Biochemist: The target is a DUF1330 domain-containing protein from Methylorubrum extorquens.

Target sequence: MAKGFWIVRVDVSDAEAYKAYAAANGAAFARFGGRFLVRGGAFEAVAGQARARNVIVEFPSYDDALACWNSDLYQSARALQKGGAEADILVIEGYDGPQPVVSEPSPMPGTASE

Starting nanobody, numbered sequentially along the chain: QVQLVESGGGLVQAGGSLRLSCAASGRPFKNYNMGWFRQAPGKERDIVAAIIVGFLDIYYADSVKGRFTISRDNAKNTVYLQMNSLKPEDTAVYYCNAGSGDYPLEEVFTSWGQGTQVTVSS

Structural biologist: All structures and outcomes here are computed, not measured.

Biochemist: What does the first candidate, N31→W/L56→N/T110→K, do?

Structural biologist: It is predicted to boost binding and becomes the reference. In CDR1, W31 gives up a hydrogen bond to the backbone of target F43, but its broad ring lies against both F43 and A52. In CDR2, leucine only grazed the target, whereas N56 touches target V12 and hydrogen-bonds to its backbone. Position 110 makes no lasting contact either way, so the other two mutations are likelier contributors.

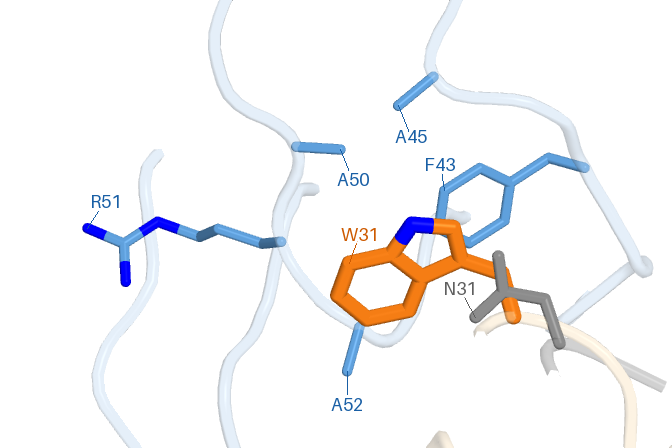
N31→W near target F43 and A52, with the old side chain gray, the new one orange and target residues blue. Each close-up shows one of several predicted models, with close polar atoms joined by dashes; some don't hold up in repeat predictions, and the text doesn't count them.

Biochemist: And G54→S/F55→M, in CDR2?

Structural biologist: The predicted effect is positive, so both are carried forward. Glycine made little contact, while S54 fits against target G40 and R53 and hydrogen-bonds to the arginine. M55 retains only Y18 from the phenylalanine's target neighbors Y18, K19, A22 and R53. Binder S100 also trades its packing for a hydrogen bond to the backbone of target A42. The new polar bonds may outweigh the lost packing.

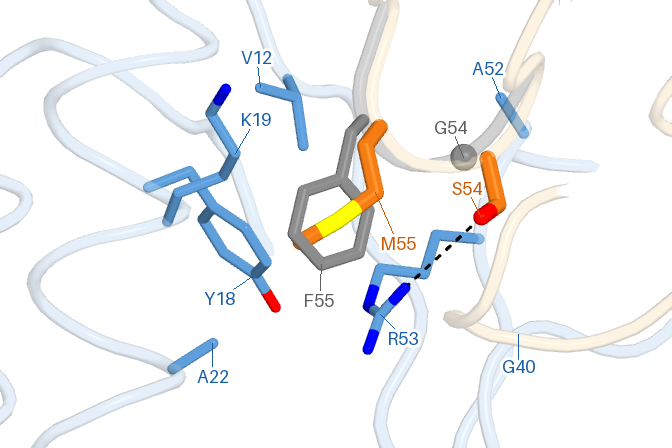
G54→S/F55→M with target Y18, K19, A22, G40 and R53.

Biochemist: How about D57→N/S100→A/G101→F?

Structural biologist: That is predicted to be very harmful, and the nanobody can't be placed reliably. In the reference, D57 forms a salt bridge with target K19, while S100 and G101 in CDR3 hydrogen-bond to target A42 and G40. Removing a charge and a hydroxyl while adding a bulky ring could disturb all three.

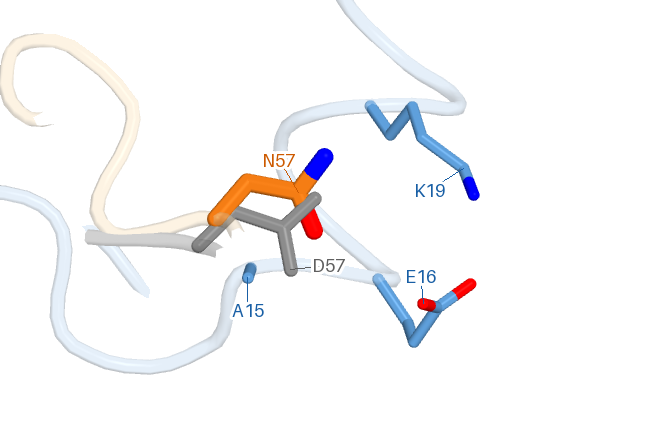
D57→N beside target A15, E16 and K19.

Biochemist: What happens with P28→Q/S100→V?

Structural biologist: The pair is predicted to diminish binding. Position 28 only brushes target E44, before and after. V100, lacking a hydroxyl, loses the bond to target A42, and binder S54 and G101 lose their hydrogen bonds too. I suspect the branched valine unsettles the fit along this target loop.

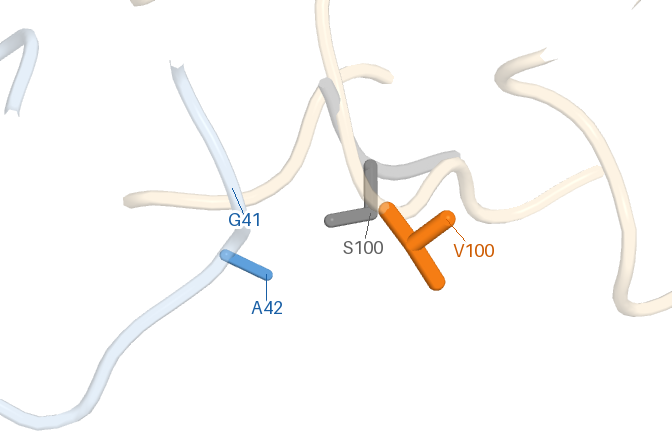
S100→V next to target G41 and A42.

Biochemist: What about N56→I/D57→Q?

Structural biologist: Here the predicted effect is negative. I56 rests against target V12 and A15 but cannot make asparagine's hydrogen bond. Q57 finds a bond to the backbone of target A15 and no longer puts a negative charge near E16, yet forfeits the K19 salt bridge. Binder S54 also slips off target G40. The new contacts apparently fail to compensate.

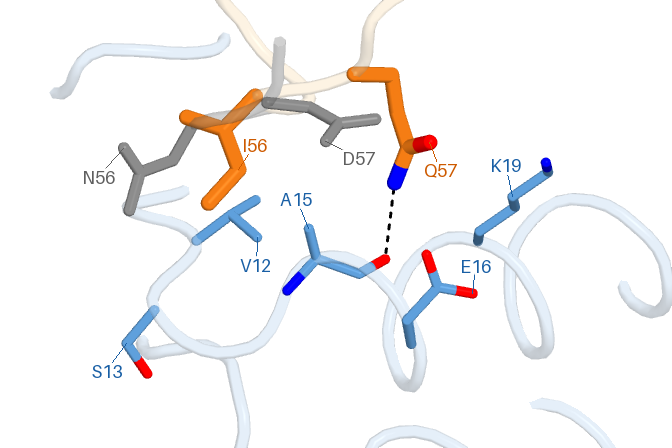
N56→I/D57→Q with target V12, A15, E16 and K19.

Biochemist: Next is Y32→L/S54→A/G101→S.

Structural biologist: This is predicted to diminish binding sharply, with no trustworthy arrangement of the complex. It removes the ring lying against target A42 and the hydroxyl bonded to target R53, and adds a side chain where the binder's backbone meets target G40. Any of these could be responsible.

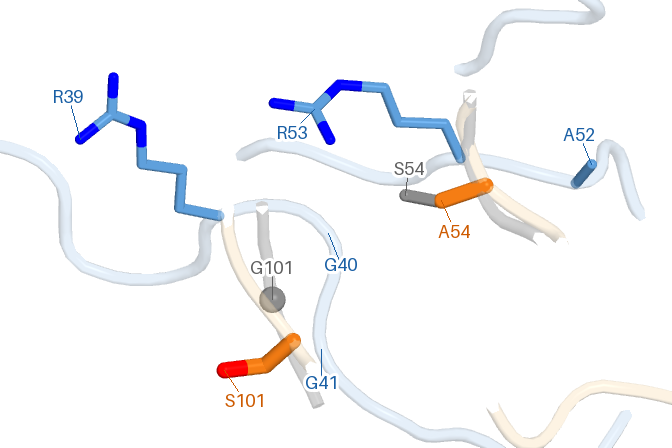
S54→A/G101→S near target R39, G40 and R53.

Biochemist: And restoring two starting residues, W31→N/S54→G?

Structural biologist: The predicted effect is strongly negative. N31 regains its hydrogen bond to target F43 but loses A52, and G54 loses both the contact with target G40 and the bond to R53. That suggests at least one of W31 and S54 matters considerably.

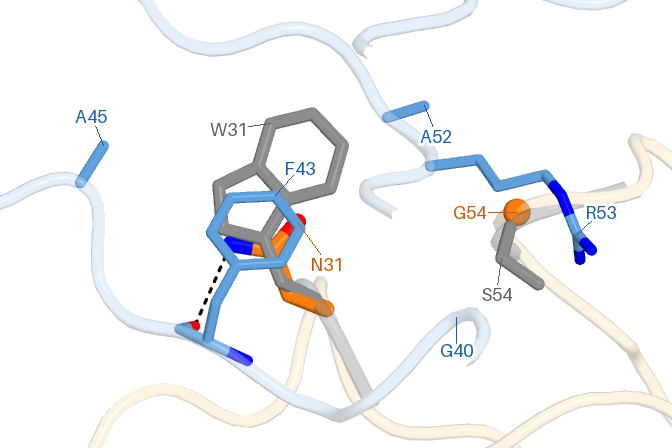
W31→N/S54→G with target G40, F43, A52 and R53.

Biochemist: How does W31→Y/Y32→E fare?

Structural biologist: It is predicted to be harmful. The smaller ring of Y31 touches target F43 without reaching A52. E32 still meets target A42, but binder S100 and G101 lose their hydrogen bonds. Perhaps the aromatic pair helps hold the neighboring CDR3 in position.

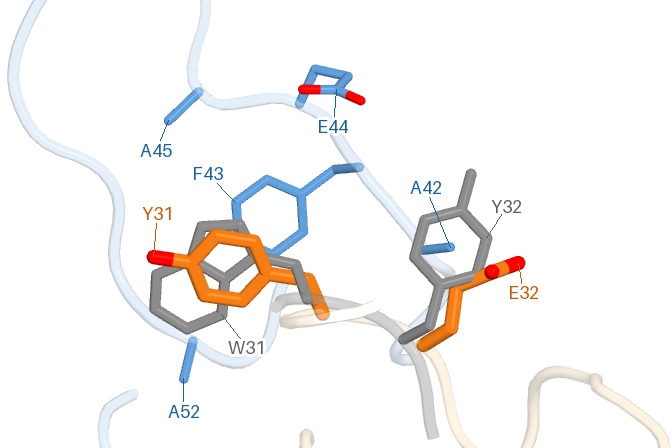
W31→Y/Y32→E beside target A42, F43 and A52.

Biochemist: What comes of S54→Y/S100→P?

Structural biologist: A large negative effect is predicted, and the binding mode becomes uncertain. Both serines made hydrogen bonds, to target R53 and A42 respectively. Tyrosine may be too big for the space beside target G40, while proline has no hydrogen-bond donor and constrains the backbone.

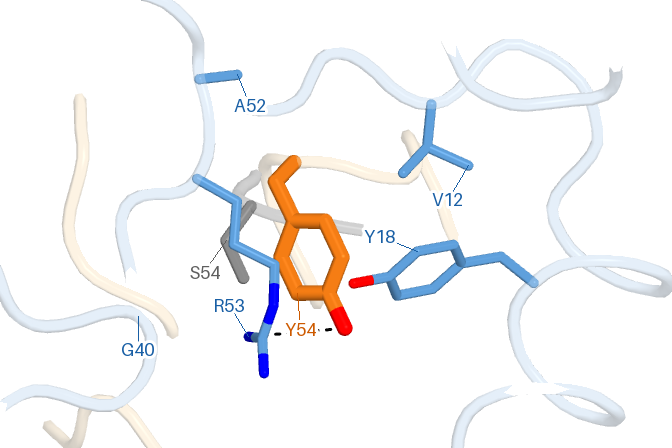
S54→Y near target G40, A52 and R53.

Biochemist: And P28→N/V53→P?

Structural biologist: These are predicted to be helpful, and the candidate becomes the reference. Before and after, binder positions 28 and 53 merely skim target E44 and A52, so their own contacts don't explain it. Binder D102, however, gains a backbone-to-backbone hydrogen bond with target R39. Moving a proline from one loop to another may subtly alter how the nanobody sits.

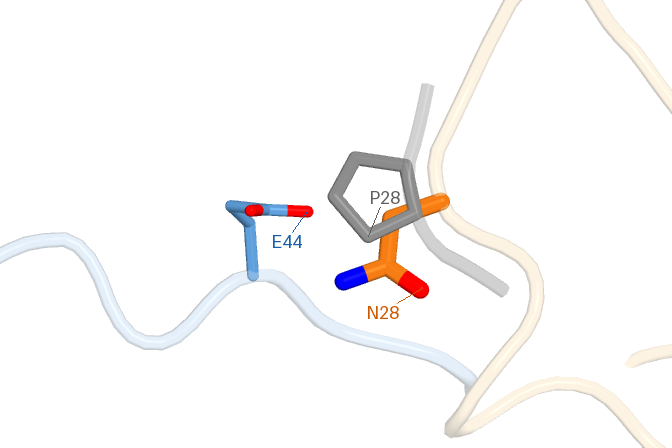
P28→N beside target E44.

Biochemist: What about W31→N/N56→G?

Structural biologist: That combination is predicted to diminish binding greatly. N31 touches target F43 but not A52, G56 loses the hydrogen bond to target V12, and binder D102 loses its new backbone bond. Both candidates that restore N31 fare badly, which points toward tryptophan, though each carries a second mutation.

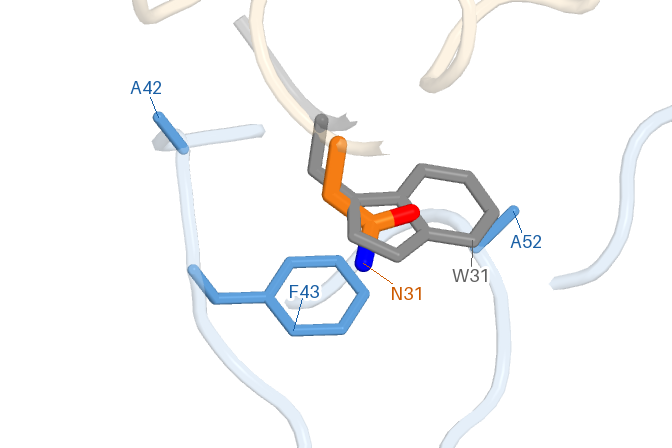
W31→N with target A42, F43 and A52.

Biochemist: Then W31→F/Y32→F/G101→L?

Structural biologist: The prediction is that it is very harmful. The phenylalanines keep target F43 and A42 but miss A52. L101 has no lasting contact, so glycine's backbone bond to target G40 is gone, along with the hydrogen bonds of binder S100 and D102. A side chain at 101 may prevent the two backbones from approaching closely.

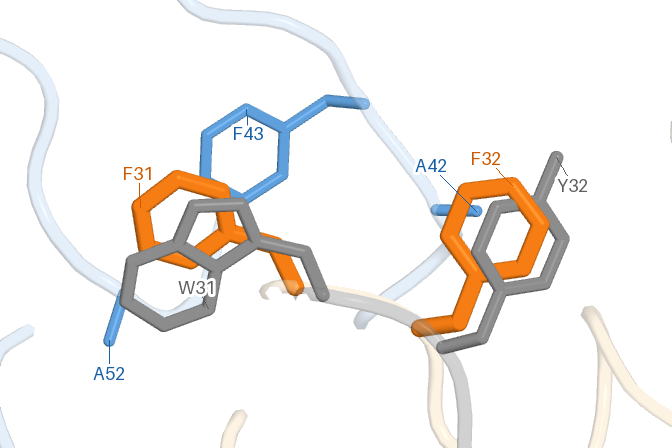
W31→F/Y32→F near target A42, F43 and A52.

Biochemist: How does Y32→L/G101→D compare?

Structural biologist: Its predicted effect is strongly negative. L32 scarcely reaches target A42. D101 only grazes target R39, forming no salt bridge despite the opposite charge, and the bond to G40 disappears. Binder S100 and D102 again lose their hydrogen bonds. This fits a need for glycine, although position 32 changes too.

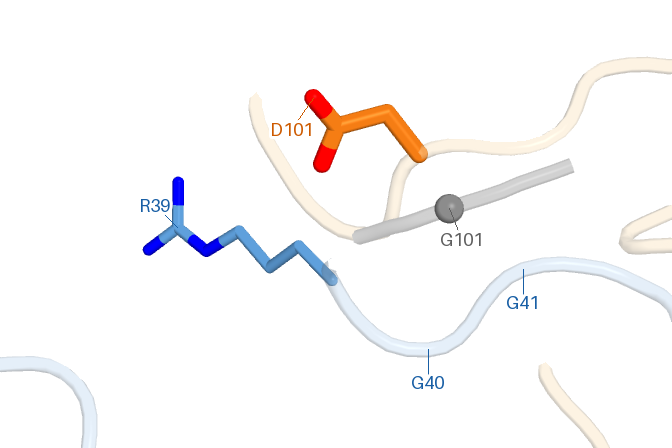
G101→D beside target R39, G40 and G41.

Biochemist: Further along CDR3, what does Y103→G/P104→D do?

Structural biologist: It is predicted to be harmless, with no clear gain, so the reference stays. Neither position holds a persistent contact before or after, which probably explains why such different side chains are tolerated.

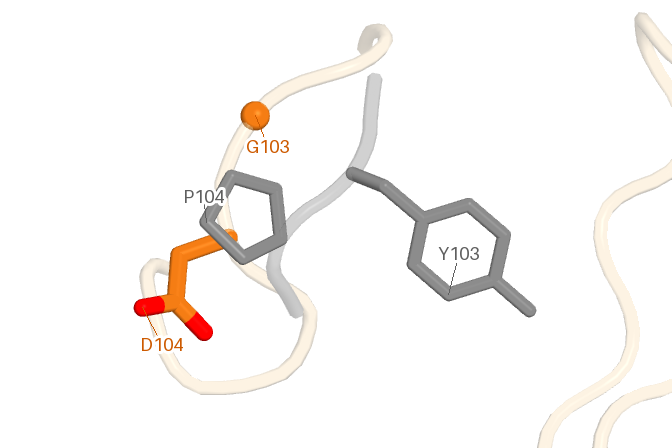
Y103→G/P104→D, with the old binder overlaid on the new pose and no target residue near enough to draw.

Biochemist: And Y32→I/D102→S?

Structural biologist: Those are predicted to diminish binding severely. I32 still touches target A42. D102 formed salt bridges with target R39 and R53 as well as its backbone bond, whereas S102 offers only a hydrogen bond to R53. Binder S100 also loses its bond. A neutral hydroxyl is probably a poor substitute for a carboxylate beside two arginines.

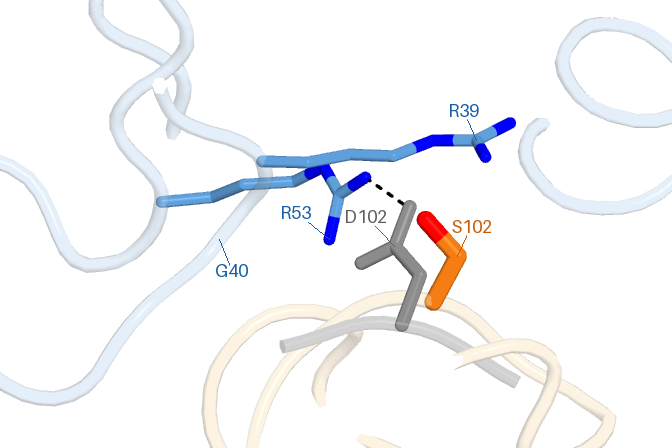
D102→S with target R39, G40 and R53.

Biochemist: What about S54→E/D57→S?

Structural biologist: This is predicted to be highly harmful, and no dependable placement emerges. Glutamate could in principle pair with target R53, but may be too long for the spot serine fills. S57, meanwhile, cannot form the salt bridge to target K19.

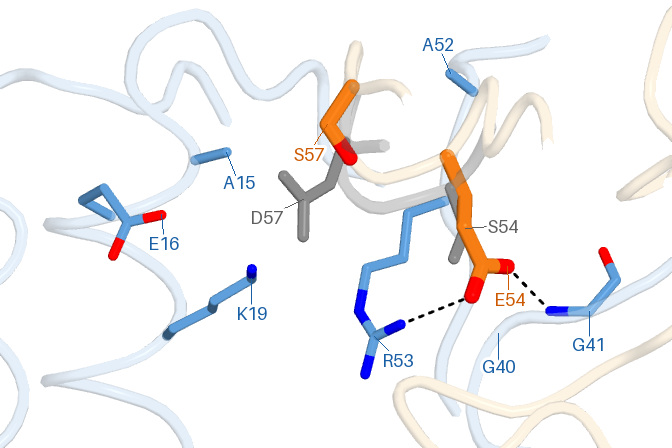
S54→E/D57→S near target E16, K19, G40 and R53.

Biochemist: Which design comes out best overall?

Structural biologist: The reference carrying P28→N/N31→W/V53→P/G54→S/F55→M/L56→N/T110→K. It is predicted to bind far better than the starting nanobody, with moderate confidence in the modelled interface.

Final sequence: QVQLVESGGGLVQAGGSLRLSCAASGRNFKWYNMGWFRQAPGKERDIVAAIIPSMNDIYYADSVKGRFTISRDNAKNTVYLQMNSLKPEDTAVYYCNAGSGDYPLEEVFKSWGQGTQVTVSS

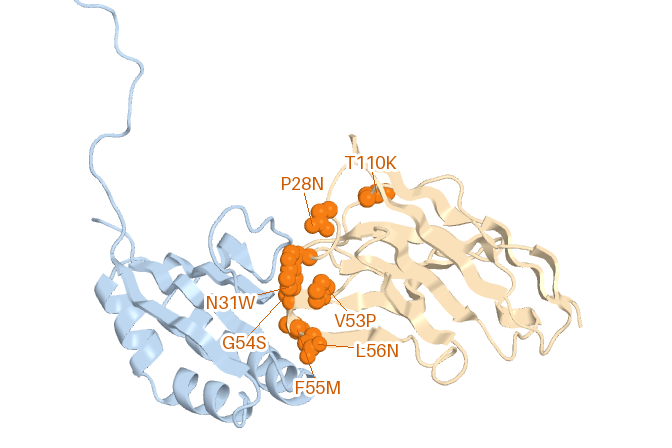
The final complex, with the target pale blue, the binder pale orange and side chains that differ from the start as orange spheres.

Biochemist: So what does this target want from a binder?

Structural biologist: The predictions favor a close fit along the target stretch from R39 to F43. In CDR3, that means serine at 100 to bond to target A42, glycine at 101 against the backbone of G40, and aspartate at 102 to pair with R39 and R53. In CDR1, they favor tryptophan at 31, spanning target F43 and A52, and tyrosine at 32 against A42.

In CDR2, they favor a small hydroxyl at 54 for target R53, a hydrophobic side chain at 55 against Y18, an amide at 56 for the backbone of V12, and a negative charge at 57 for K19. Binder positions 103 and 104 appear tolerant.

The predictions argue against shrinking residue 31, replacing Y32, adding bulk at 54 or 101, dropping either serine's hydroxyl, or neutralizing D57 or D102. Since the mutations always come in groups, each individual preference remains an inference.